A tryptophan on a helix near the start of the chain is the landmark of this binding site. It belongs to the target, an endonuclease domain-containing protein from Saprospirales, shown here as what may be a single domain.

Target sequence: MSYKTVLELARWMRTNPTPAEQIFWSKVRNKKFYGLKFYRQYIIEHSNILGSKSFFISDFYCHQGKTIIEIDGDIHHYQMEYDQLREERLIEMEYNILRFENDLVLNNWNAVESELKRKLLL

Starting nanobody: QVQLVETGGGLVQAGGSLRLSCAASGSTSSLFAIGWFRQAPGKEREFVATIISSGGPTYYADSVKGRFTISRDNGKNMVYLQMHSLKPEDTAIYYCAAIVSKHAFDPEDYGYWGQGTQVTVSS

All structures and binding outcomes here are computed, with nothing measured at the bench. Residues are numbered sequentially along each chain, without an antibody numbering scheme.

At the start, the binder's CDR2 lies against the target helix bearing T5, L9 and that tryptophan, W12. CDR3 reaches a strand at F56 and I57 and another helix at Y82 and R86. Each trial edits the best design so far, called the current lead.

Is the Y59I variant worth pursuing for binding? Yes, it is predicted to bind better. In CDR2, the tyrosine packs against the target's T5 and L9, while isoleucine touches only T5. Elsewhere, the binder's K102 gains contact with target M13, and its D106 gains a hydrogen bond to target S54. A smaller nonpolar side chain may let the nanobody settle more closely. Y59I is carried forward.

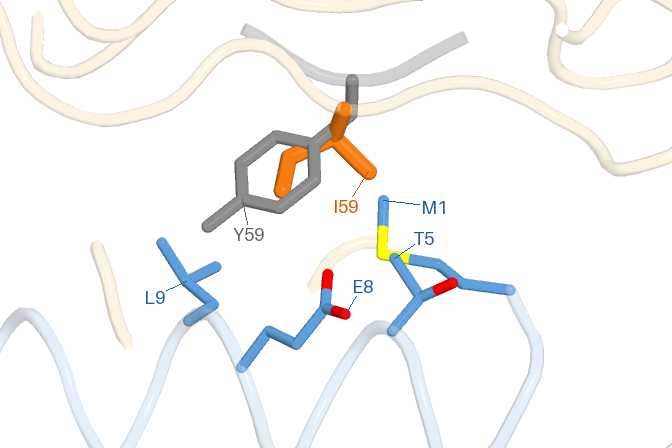
Y59I beside target M1, T5, E8 and L9, with the old side chain in gray, the new one in orange and target residues in blue. These views use one predicted model apiece and draw its polar contacts as dashes; the text counts only contacts that most of the models share.

Does binding survive F105R together with G111L intact? No, it is predicted to weaken sharply, and the variant has no reliable pose. In the current lead, F105 of CDR3 rests on the target's M1 and L9, while G111 makes no steady contact. A charge on that greasy patch could be costly, as could bulk in place of glycine, but this trial cannot separate them. Both edits are dropped.

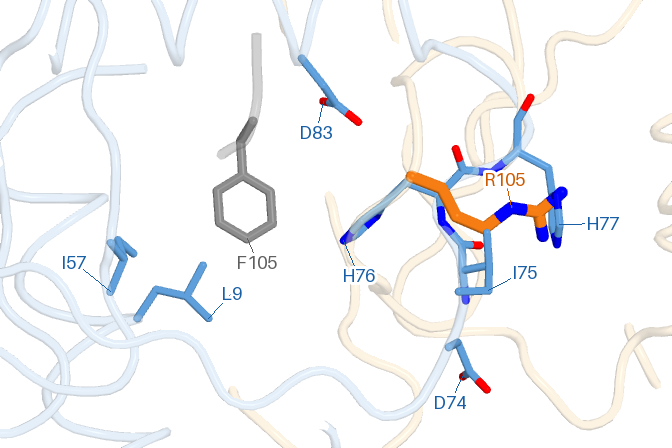
F105R, with the variant laid onto the earlier design's pose, near target L9, I57, D74 to H77 and D83.

Compare the H103R variant with the current lead: which is predicted to bind more tightly? The current lead, by a wide margin. The CDR3 histidine packs on target F56 and hydrogen-bonds to E70 and the backbone of I57, while its own backbone also pairs with I57. With arginine, no dependable pose emerges, so contacts cannot show what is upset. Histidine stays.

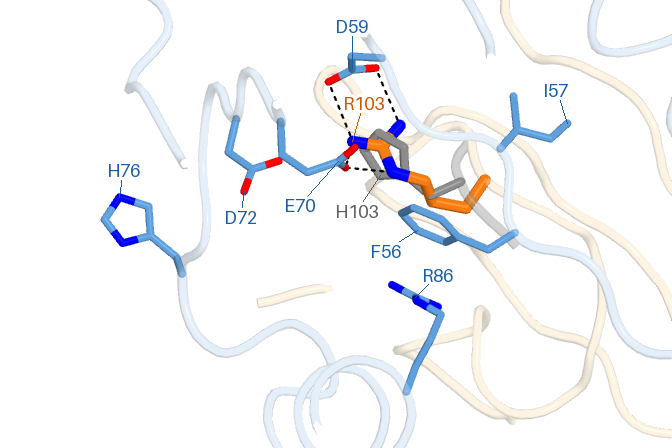
H103R among target F56, I57, D59, E70, D72, H76 and R86.

Any binding penalty from G111W? Yes, a large predicted one, with no convincing placement on the target. Since this CDR3 glycine has no steady target contact, the cause may lie within the nanobody: the loop may need glycine's flexibility or lack room for a bulky side chain. That would also fit the earlier variant containing G111L. Glycine is kept.

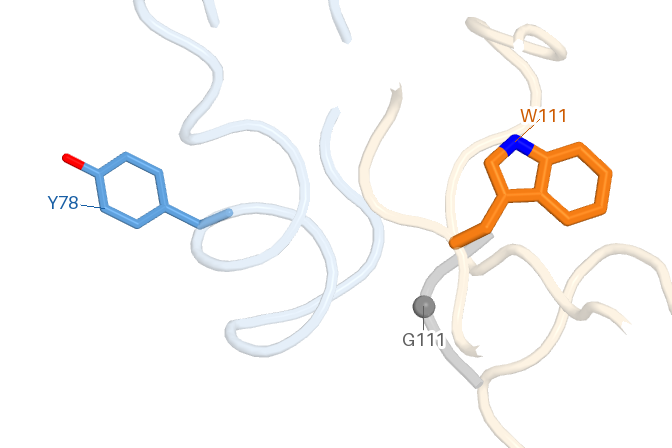
G111W near target Y78.

Does the I59S variant merit pursuing? No, it is predicted to bind worse. Serine keeps the contact that isoleucine makes with target T5 and adds a hydrogen bond to it. A hydrogen bond that merely replaces one to water often earns little, and here it probably fails to repay the lost nonpolar surface. Isoleucine remains.

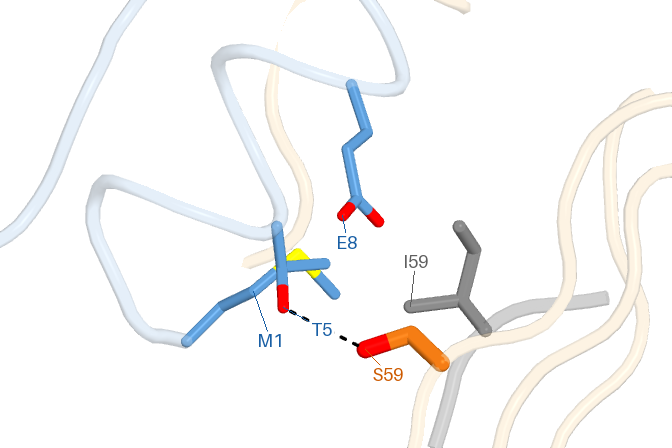
I59S beside target M1, T5 and E8.

Does binding come through K102R intact? Yes, and it is predicted to improve. The CDR3 lysine packs on target M13 and forms salt bridges with target E21 and D59. Arginine keeps M13 and E21 but gives up D59. Its broad, flat charged group may fit this spot better, though the contacts alone do not explain the gain. K102R joins the current lead.

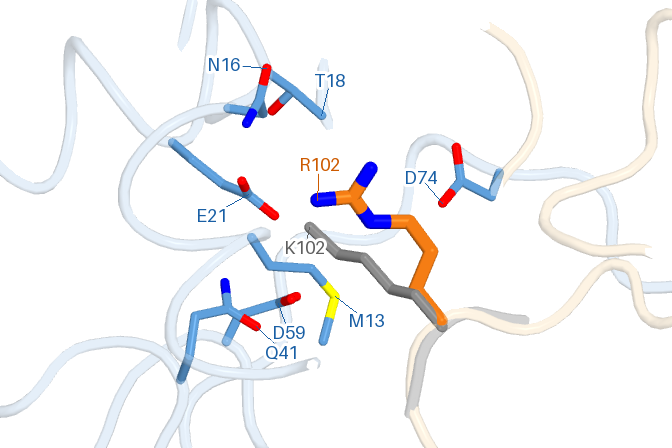
K102R among target M13, N16, T18, E21, Q41, D59 and D74.

Set the I52L variant against the current lead: which is expected to bind more tightly? Neither; they look equivalent. At this CDR2 position, both isomers pack on the target's L9 and W12, and the binder's P57 picks up contact with target E8. The hydrophobic patch seems to accept either shape. I52 is retained.

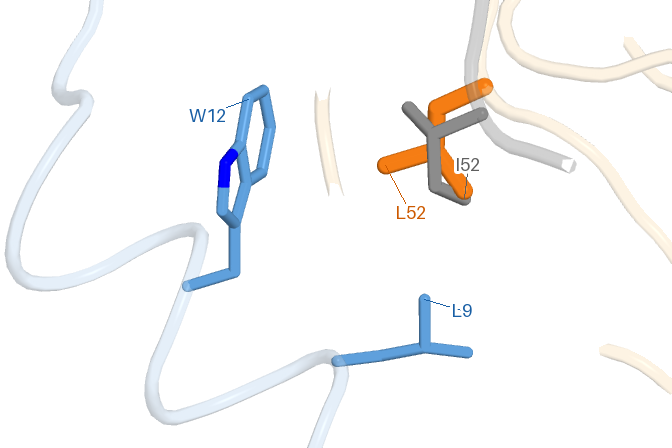
I52L against target L9 and W12.

Any binding penalty from H103R now that R102 is its neighbor? Yes, a penalty is predicted. Arginine keeps the F56 packing and backbone pairing with target I57, but loses histidine's side-chain bond to I57. It forms salt bridges with target D59, E70 and D72 and a hydrogen bond to the I71 backbone. The binder's F105 and D106 gain contacts too. However, arginine also approaches the target's R99, and that repulsion, plus the cost of stripping water from charges, may offset the gains. The edit is set aside.

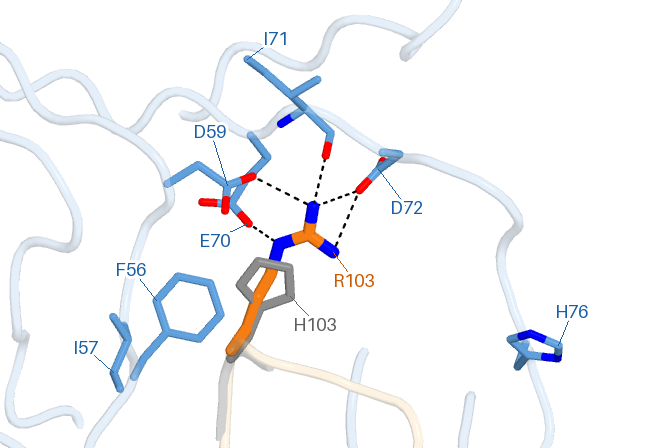
H103R with target F56, I57, D59, E70, I71, D72 and H76.

Is Y110R worth pursuing for binding? No, it is predicted to bind far worse, and the complex cannot be modelled with confidence. The CDR3 tyrosine only grazes target M1, too little contact to explain such a loss. Its ring may instead help support the loop's shape. The current lead is unchanged.

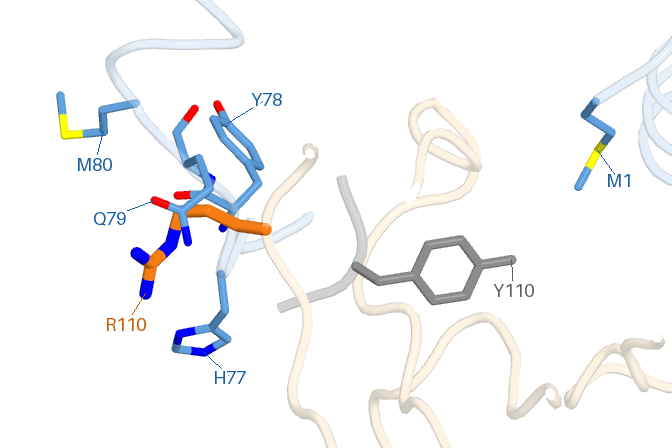
Y110R, with the variant laid onto the earlier design's pose, near target M1 and H77 to M80.

Does binding survive I59V together with Y110W intact? Yes, and the prediction improves. Valine packs on target T5 and L9, as isoleucine does in the current lead's model. Tryptophan brushes M1 as tyrosine does, and lightly reaches target Q79 too. The pair preserves a compact nonpolar group in CDR2 and an aromatic ring in CDR3, but neither edit can be credited alone. Both are carried forward.

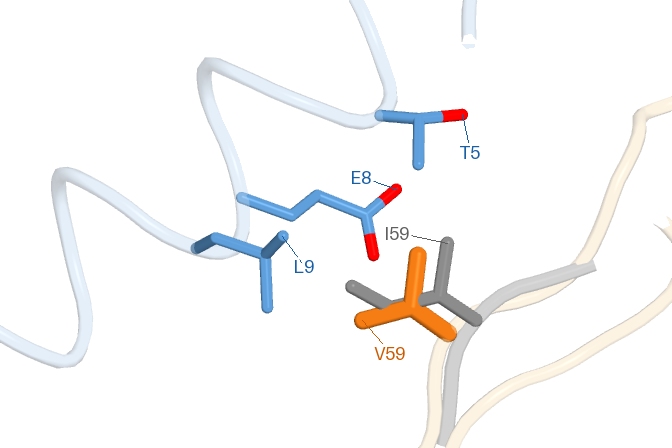
I59V beside target T5, E8 and L9.

Between the E108Y variant and the current lead, which binds more tightly in the model? The current lead does. Glutamate and tyrosine at this CDR3 position both pack on target Y82, so the contacts leave the loss unexplained. Offering a ring to that aromatic residue brings no apparent advantage, and E108 stays.

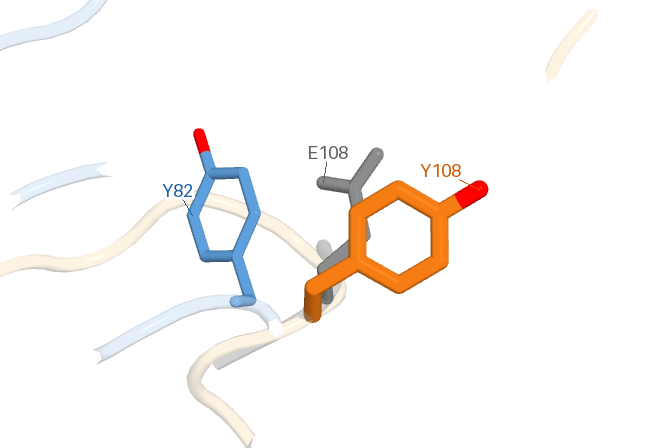
E108Y next to target Y82.

Does D106G carry a binding penalty? Yes, it is predicted to. The CDR3 aspartate hydrogen-bonds to target S54 and Y82, packs on Y82 and forms a salt bridge with R86. Glycine merely skims K53 and S54. Nearby contacts rearrange: the binder's H103 shifts from F56 to R86, A104 does the reverse, and E108 loses Y82. The carboxylate probably holds this stretch of loop in place, and it is kept.

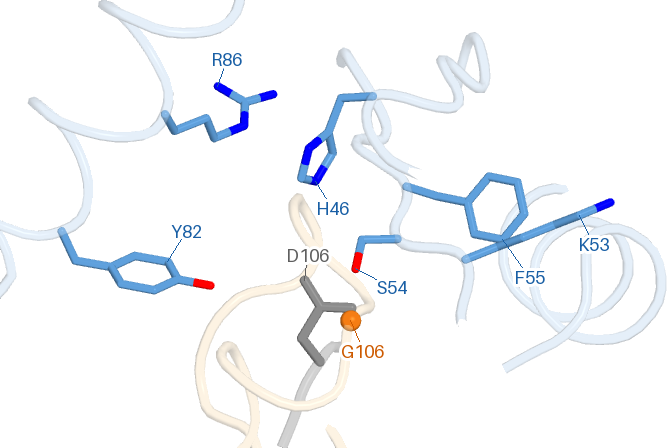
D106G among target H46, K53, S54, F55, Y82 and R86.

Is the F105E variant one to pursue? No, its predicted binding is far worse, with no trustworthy pose. In the current lead, the phenylalanine packs on target M1, L9 and I57, nonpolar side chains that offer a carboxylate no partner. This single edit suggests that the position needs a hydrophobic group, which also fits the earlier variant containing F105R. F105 remains.

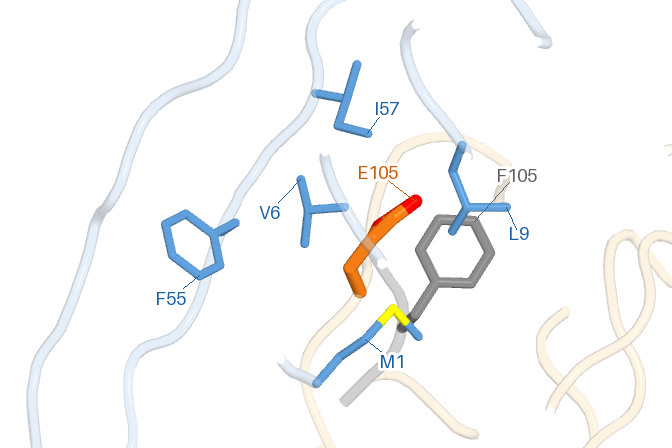
F105E among target M1, V6, L9, F55 and I57.

Does binding hold up under H103R together with P107V? Yes, it is predicted to be about unchanged. Arginine keeps the backbone pairing with target I57 and again bridges to D59, E70 and D72, but it leaves F56 and nears the positive R86 and R99. Neither proline nor valine at CDR3 position 107 steadily touches the target. The binder's D106 loses Y82 and bonds to H46, while its V100 gains Q79. Gains and losses appear to cancel, and neither edit is adopted.

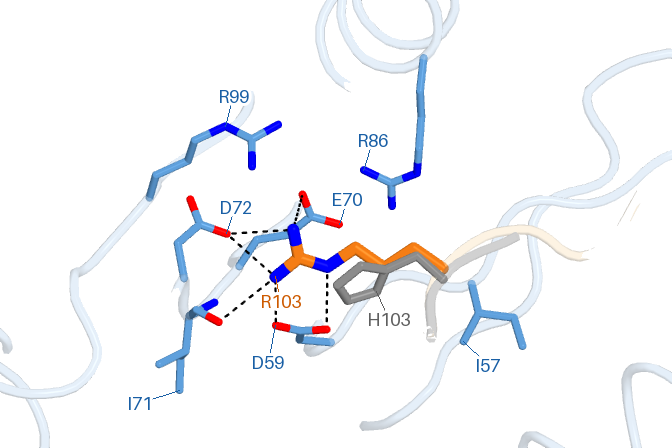
H103R with target I57, D59, E70, I71, D72, R86 and R99.

Compare H103R alone with the current lead, which now includes V59 and W110: which is predicted to bind more tightly? Neither; they come out about level. Arginine makes the same salt bridges, again near target R86 and R99, and packs on E70, H76 and R86 instead of F56. The tie suggests that P107V mattered little. The cost of H103R appears to depend on the surrounding design, but its added salt bridges bring no predicted advantage. Histidine stays.

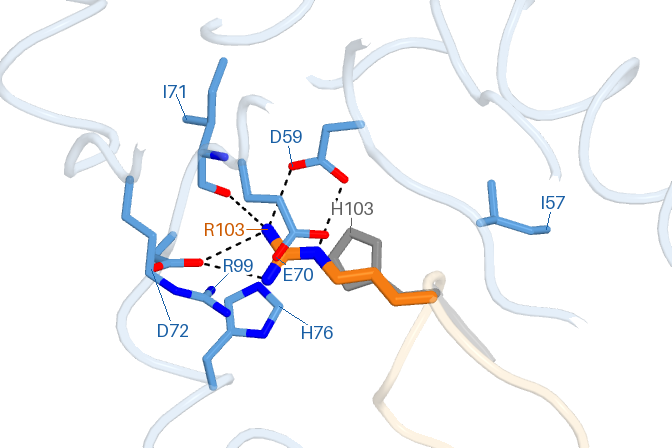
H103R with target I57, D59, E70, I71, D72, H76 and R99.

Any binding penalty from H103Y together with W110Y? Yes, a large one is predicted, and no credible pose is found. The edits replace the histidine that engages target F56 and I57 and the tryptophan that brushes M1 and Q79. Earlier leads accommodate Y110, so suspicion falls on the larger ring at 103, though that edit is not tested alone. Both are discarded.

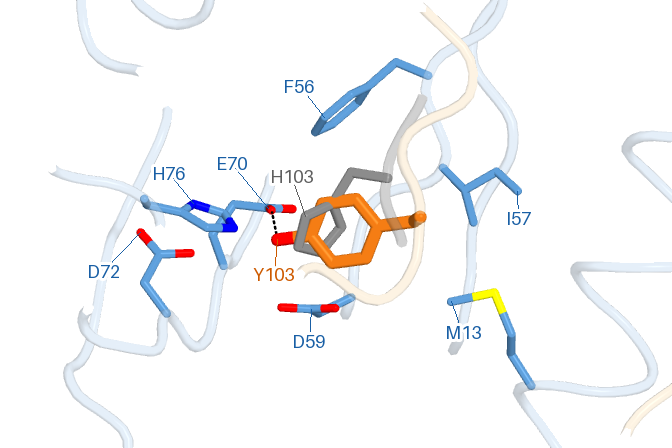
H103Y among target M13, F56, I57, D59, E70, D72 and H76.

The best design overall carries Y59V, K102R and Y110W. It is predicted to bind far better than the starting nanobody, with moderate confidence in the modelled interface.

Its sequence: QVQLVETGGGLVQAGGSLRLSCAASGSTSSLFAIGWFRQAPGKEREFVATIISSGGPTVYADSVKGRFTISRDNGKNMVYLQMHSLKPEDTAIYYCAAIVSRHAFDPEDWGYWGQGTQVTVSS

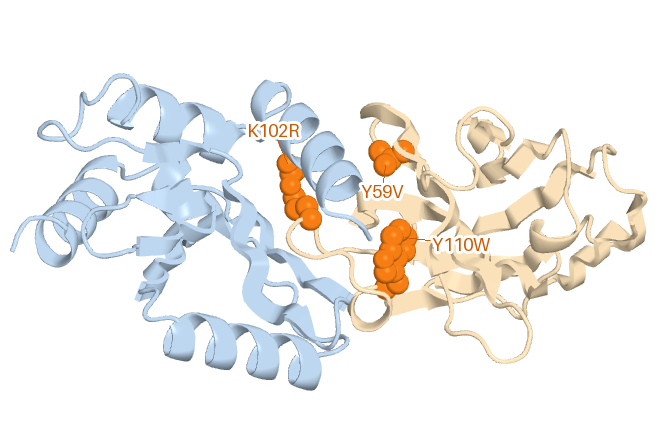
The whole final complex, with the target in pale blue, the binder in pale orange and side chains that differ from the start as orange spheres.

On the target's T5, L9 and W12, the predictions favor compact nonpolar side chains from the binder: valine or isoleucine at 59, and isoleucine or leucine at 52. In CDR3, they favor arginine at 102 against target M13, although its salt bridge to E21 is absent from the final model. They also favor histidine at 103 along the I57 strand, phenylalanine at 105 on M1, L9 and I57, and aspartate at 106 for S54, Y82 and R86. Glutamate at 108, an aromatic ring at 110 and glycine at 111 complete the preferred loop.

The predictions argue against charge at 105, serine at 59, glycine at 106, tyrosine at 108, arginine at 110 and bulk at 111. They give no reason to replace H103, even with a residue that makes more salt bridges.